# A minibinder against a glutathione S-transferase N-terminal domain

The target is a protein containing a glutathione S-transferase N-terminal domain. The site is an exposed strand, G64 to M67, flanked by a helix carrying N72, Q75, Y76 and A79 and by a short stretch around S50.

Target sequence: MSDPAITLYRLQACPFCERVVRKLDAYDLDYRSRFVEPLHSKRNVVKRVSGKRTVPAIVDENTGVTMTESANIVQYLDATYGEGS

Starting binder: DEETELTLVIRFPASRRKELAKKLAEKLKEEFKKEGYKKVEMYMRYEPENNKYRVIIKGASPEAQKLVIEVLAEVIKEIRQ

The two are predicted to dock like this:
């Protein structure tokens, strides 16, 4: 796949972001990381996409869902791609 | 009285946009009533610029937020059918 359907907006060395990465890897999902600017005020792309400048933020084109907050993202991945069906 | 805010953005297929948004809203209201989540407020706003809905859930405990996400996943699975 040349264009993964999932994009994760993240920072390097961010424990919250790493929790999401672990879930994506556990479900063997193709995804693209986009690293945001360290300076919060310069995170215009993630603000436009999610409405917030926070990371992690996920955009899942398989479902049309965009979500922020690592705990919620993890629950979303579990419910959507996990054993819950 | 721990209050949290869940924010999510959803893009439904254009041909089913109103149907699926209505279904999501109705299912969430039904589940909140069934579980007794009386202080939970839901705000759903369509943003036509990018054909997406912004959903804000206020006053939801972690358990209520998990329920919201599970209902969302159910509605999304119907898109694939």
């Amino acid at each position: 796949m040349s264009d993964p359907a999932i994009t994760l907006y993240r920072l390097q060395a961010c424990p919250f972001c790493e929790r999401v990465v672990r879930k994506l890897d556990a479900y063997d999902l193709d995804y693209r990381s986009r690293f945001v600017e360290p300076l919060h005020s310069k995170r215009n792309v993630v603000k436009r996409v999610s409405g917030k400048r926070t990371v992690p933020a996920i955009v899942d084109e398989n479902t049309g869902v965009t979500m922020t907050e690592s705990a919620n993202i993890v629950q979303y991945l579990d419910a959507t791609y996990g054993e819950g069906s | 009285d721990e209050e949290t805010e869940l924010t999510l953005v959803i893009r439904f297929p254009a041909s089913r946009r109103k149907e699926l948004a209505k279904k999501l809203a109705e299912k969430l209201k039904e589940e909140f009533k069934k579980e007794g989540y009386k202080k939970v407020e839901m705000y759903m706003r369509y943003e036509p610029e990018n054909n997406k809905y912004r959903v804000i859930i206020k006053g939801a405990s972690p358990e209520a937020q998990k329920l919201v996400i599970e209902v969302l996943a159910e509605v999304i699975k119907e898109i694939r059918q």

The 81-residue binder pairs its first strand with the target's strand and lays its second helix alongside. All structures and binding changes here are computed predictions, not observations. Each design is made from, and compared with, the best so far, called the reference. Replacements and numbered positions always belong to the binder.

## The second helix

We begin with K to R at position 66, where the lysine rests against the target's Q75. With this replacement, the modelled complex seems about as tightly bound. Arginine keeps that contact and adds a backbone hydrogen bond to Q75, while the binder's L6 leaves the target's N72. One long cation apparently serves much like another, and the lysine stays.

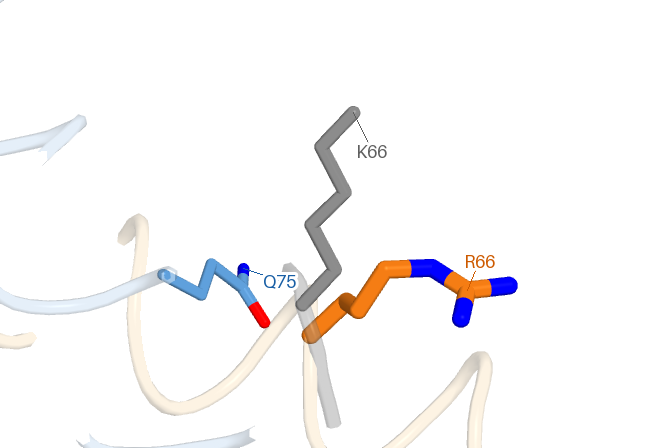
K to R at position 66 beside the target's Q75, with the old side chain gray, the new one orange and target residues blue. Only one of the repeated predictions is pictured each time, with dashes for its possible hydrogen bonds; a bond that most other predictions lack is treated as absent in the text.

Take I to V at position 69, where isoleucine sits among the target's M67, N72, Q75 and Y76. Predicted binding hardly changes. Valine reaches the same residues, so the extra carbon looks dispensable. Backbone hydrogen bonds also appear, from the binder's E5 to the target's K52 and from position 66 to the target's Q75, but the reference stands.

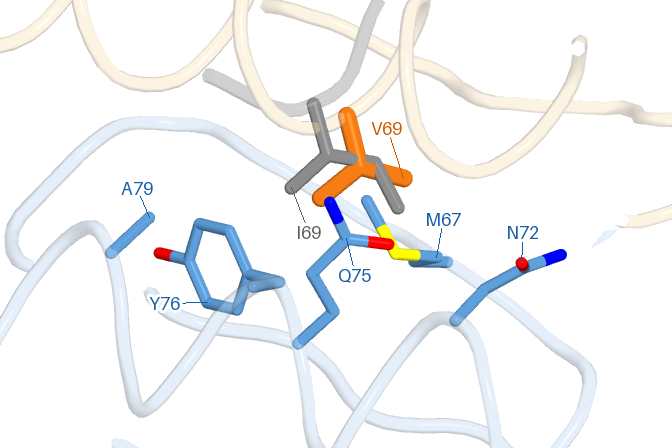
I to V at position 69, with the target's M67, N72, Q75, Y76 and A79.

Under I to F at position 69, in that same cluster, computed affinity goes down. The ring touches the same target residues, but the binder's K66 loses the target's Q75. Its bulk probably nudges the helices apart, and isoleucine is retained.

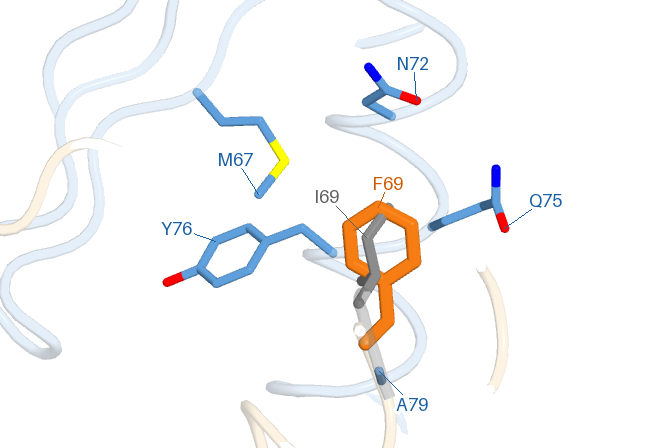
I to F at position 69, with the target's M67, N72, Q75, Y76 and A79.

Next is K to L at position 66, again replacing the lysine against the target's Q75. The predicted interaction is stronger, and this becomes the reference. Leucine lies against the target's N72 and Q75, with a backbone hydrogen bond to the latter. The binder's E5 and K77 gain hydrogen bonds to the target's K52 and A79, while its L6 and R54 lose their holds on the target's N72 and S50. A compact nonpolar group may cover this surface better than a flexible, charged one.

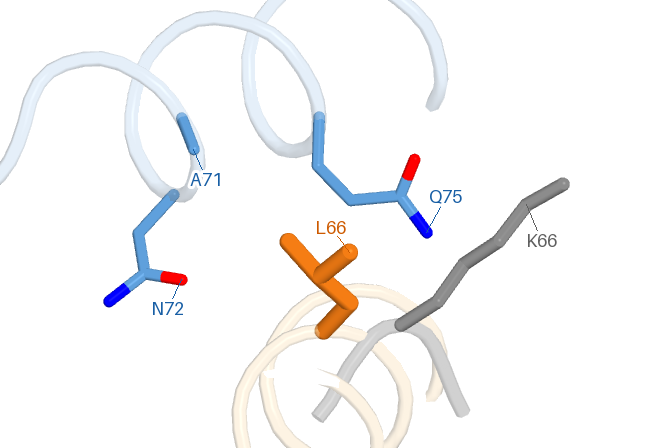
K to L at position 66, with the target's A71, N72 and Q75.

## The paired strand and its neighbors

Position 8 holds a leucine that leans on the target's M67. With L to H at position 8, the modelled complex seems far more loosely bound. No reliable pose emerges, so there are no new contacts to read, but a polar ring is plausibly a poor partner for methionine. Leucine stays.

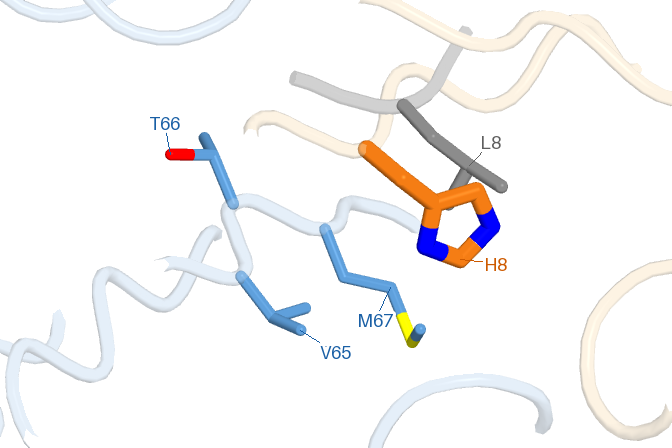
L to H at position 8, with the target's V65, T66 and M67.

One design combines L to K at position 8, L to E at 66, A to G at 73 and I to L at 76. The old residues touch, respectively, the target's M67, N72 and Q75, A79, and T63 and V65. The set badly hurts predicted binding and is dropped. Its placement is too uncertain to interpret. Charges replacing leucines and a helix-loosening glycine are all suspects, but none can be singled out.

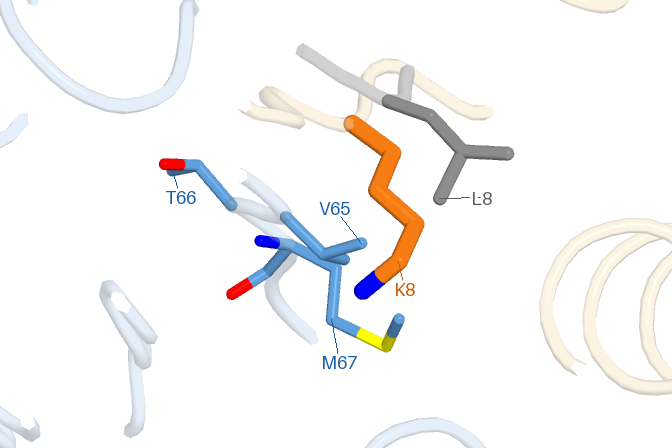
L to K at position 8, with the variant laid onto the earlier pose beside the target's V65, T66 and M67.

Now consider V to I at position 9, whose backbone hydrogen-bonds to that of the target's T66. Computed affinity goes up, and the replacement is kept. Isoleucine preserves the pairing and also reaches the target's S50. Both residues are beta-branched and suit a strand, so the added reach is the likely benefit.

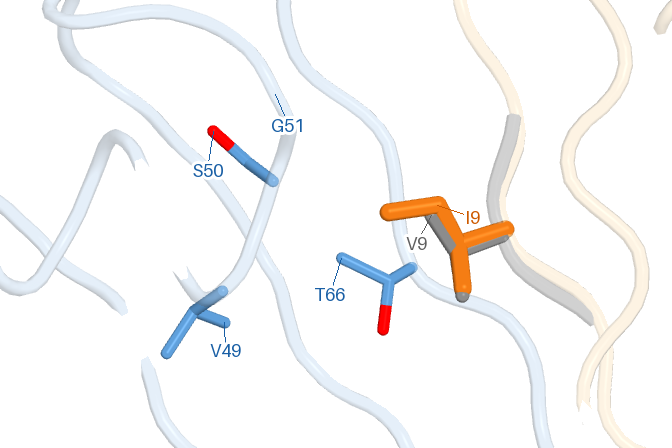
V to I at position 9, with the target's V49, S50, G51 and T66.

Nearby comes T to I at position 7, where threonine only grazes the target's S50, K52, T66 and M67. The predicted interaction is stronger than the reference's, so this is carried forward. Isoleucine settles against the target's G51 and K52. Glycine leaves its backbone exposed and lysine has a long aliphatic stem, which probably gives a nonpolar group somewhere to rest.

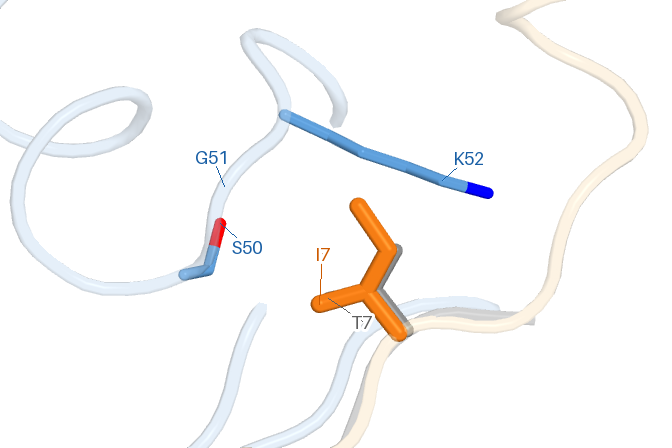
T to I at position 7, with the target's S50, G51 and K52.

## The edges of the interface

In the binder's N-terminal loop, E3 brushes the target's K52. With E to L at position 3, the modelled complex seems just as tightly bound. Leucine finds no lasting partner, suggesting that this position contributes little, and it is not adopted.

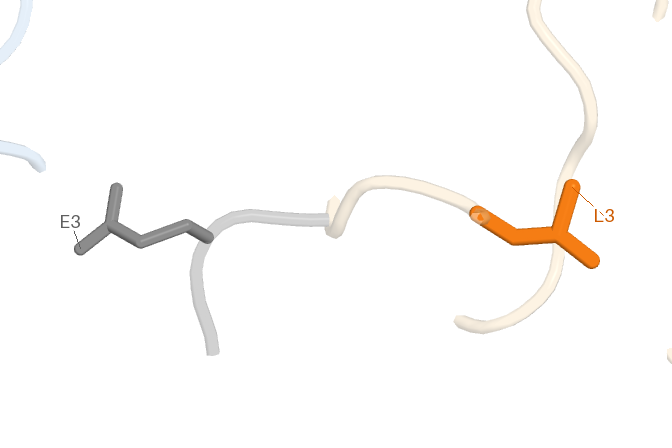
E to L at position 3, with the old binder laid onto the new pose and no target residue near enough to draw.

Then there is E to H at position 70, where glutamate lightly touches the target's Q75. It leaves predicted binding about the same. Histidine skims the target's Q75 and A79, apparently too lightly to matter, so glutamate remains.

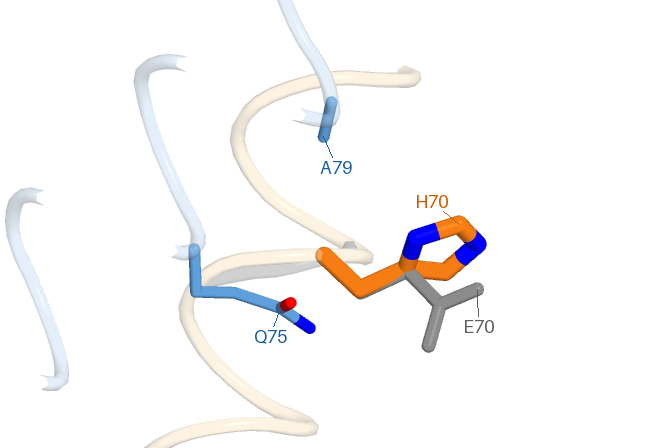
E to H at position 70, with the target's Q75 and A79.

## Across strand and helix

Another design joins E to L at position 3, E to Q at 5, I to L at 9 and I to M at 69. The old E3 grazes the target's K52, and E5 makes a backbone hydrogen bond to it. The binder's I9 meets the target's S50 and T66, while I69 occupies the cluster around the target's M67 and Y76. Under these replacements computed affinity falls, and the reference stands.

Positions 3 and 5 make no stable contact, though 9 and 69 keep their partners. The binder's I7 loses the target's G51, and its L66 loses a contact with the target's A71 and the hydrogen bond to Q75. New contacts from the binder's L6, K52 and P62 apparently do not compensate. The interface seems to shift, but no single replacement can be blamed.

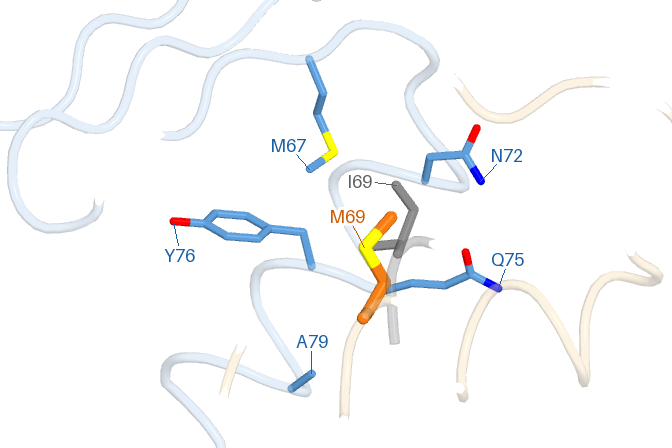
I to M at position 69, with the target's M67, N72, Q75, Y76 and A79.

We return to I to V at position 69, with isoleucine still against the target's M67, N72, Q75 and Y76. Relative to the present reference, the predicted interaction is neither stronger nor weaker. Valine again keeps those partners, supporting the idea that either residue fits. Isoleucine stays.

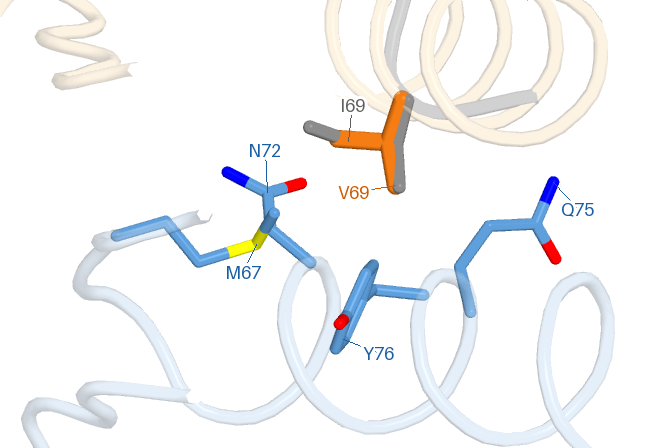
I to V at position 69, with the target's M67, N72, Q75 and Y76.

On the binder's third strand, R54 just reaches the target's G51. With R to N at position 54, the modelled complex seems more loosely bound, so arginine is retained. Asparagine makes no lasting contact, and the binder's L66 slips off the target's A71. Such small changes do not readily explain the loss.

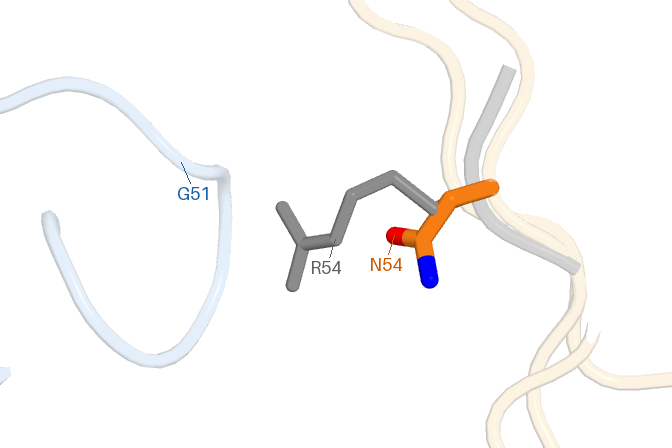
R to N at position 54, with the target's G51.

Now take I to W at position 69, replacing the isoleucine amid the target's M67, N72, Q75 and Y76. It severely hurts predicted binding and is discarded. The binder cannot be placed with confidence. Together with the phenylalanine result, this suggests a space too tight for aromatic rings.

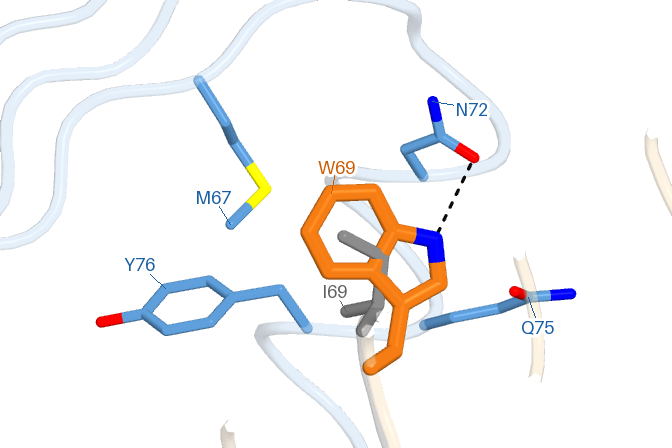
I to W at position 69, with the target's M67, N72, Q75 and Y76.

A further design makes L to M at position 6, E to R at 26, I to V at 69 and A to V at 73. The old L6 grazes the target's K52 and N72, E26 has no regular partner, I69 fills its usual cluster, and A73 touches the target's A79. Computed affinity rises, and the whole set enters the reference.

The binder's V73 now meets the target's Y76 as well as A79, and V69 keeps its partners. Its M6 only brushes the target's N72, R26 stays unengaged, and L66 loses the target's A71. Better filling beside the tyrosine is an attractive explanation, but the replacement at 73 is never tested alone.

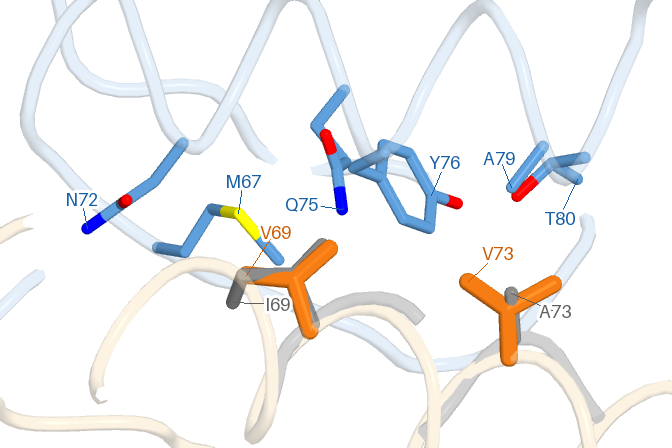
I to V at position 69 and A to V at 73, with the target's M67, N72, Q75, Y76, A79 and T80.

Along the same helix come E to I at position 70, V to F at 73, I to V at 76 and K to M at 77. In the reference, E70 hydrogen-bonds to the target's Q75 and K77 to the backbone of its A79. The binder's V73 contacts the target's Y76 and A79, and I76 its T63 and V65. The predicted interaction is weaker, and the set is dropped.

Both hydrogen bonds vanish, although I70 still touches the target's Q75, and so does the backbone bond from the binder's L66. Position 73 trades the target's Y76 for T80, and position 76 loses the target's V65. Lost polar contacts and poorer packing may both contribute.

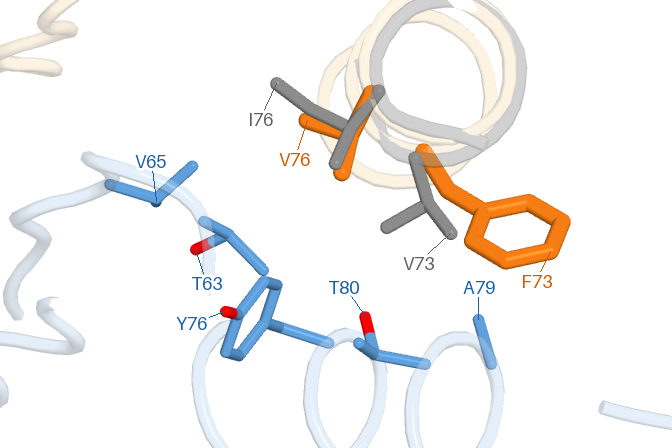
V to F at position 73 and I to V at 76, with the target's T63, V65, Y76, A79 and T80.

## What the target wants

The best design carries M6, I7, I9, R26, L66, V69 and V73, and is predicted to bind far better than the start, with a confidently modelled interface.

Final binder: DEETEMILIIRFPASRRKELAKKLARKLKEEFKKEGYKKVEMYMRYEPENNKYRVIIKGASPEAQLLVVEVLVEVIKEIRQ

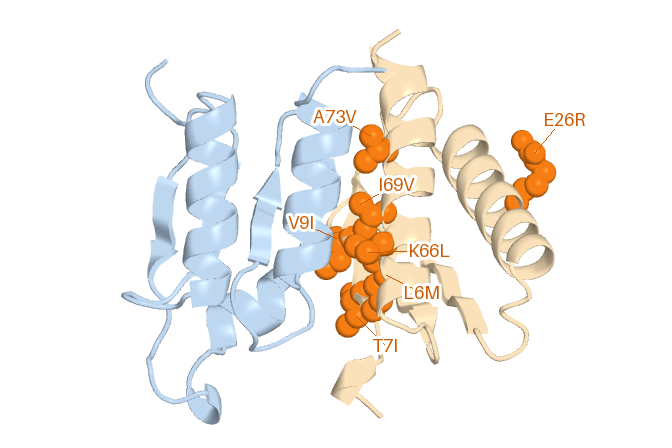
The final complex, with the target pale blue, the binder pale orange and side chains differing from the start as orange spheres.

The predictions favor a paired strand, with binder positions 9 and 11 hydrogen-bonding to the backbone of the target's T66 and G64. Isoleucines at 7 and 9 cover the target's S50 to K52, and leucine at 8 meets its M67.

On the helix, they favor leucine at 66 against the target's Q75 and valine or isoleucine at 69. The best design also has valine at 73 beside the target's Y76, with L72 and I76 over the target's V65. Around this nonpolar center, the binder's R11 forms a salt bridge with the target's E61, and its Q65, E70, K77 and R80 hydrogen-bond to the target's N72, Q75, A79 and N62, respectively, though these bonds' individual worth is unsettled.

The predictions argue against aromatic bulk at 69, polar residues at 8 and asparagine in place of arginine at 54. They favor modest aliphatic side chains that fill the available space while leaving the polar rim intact.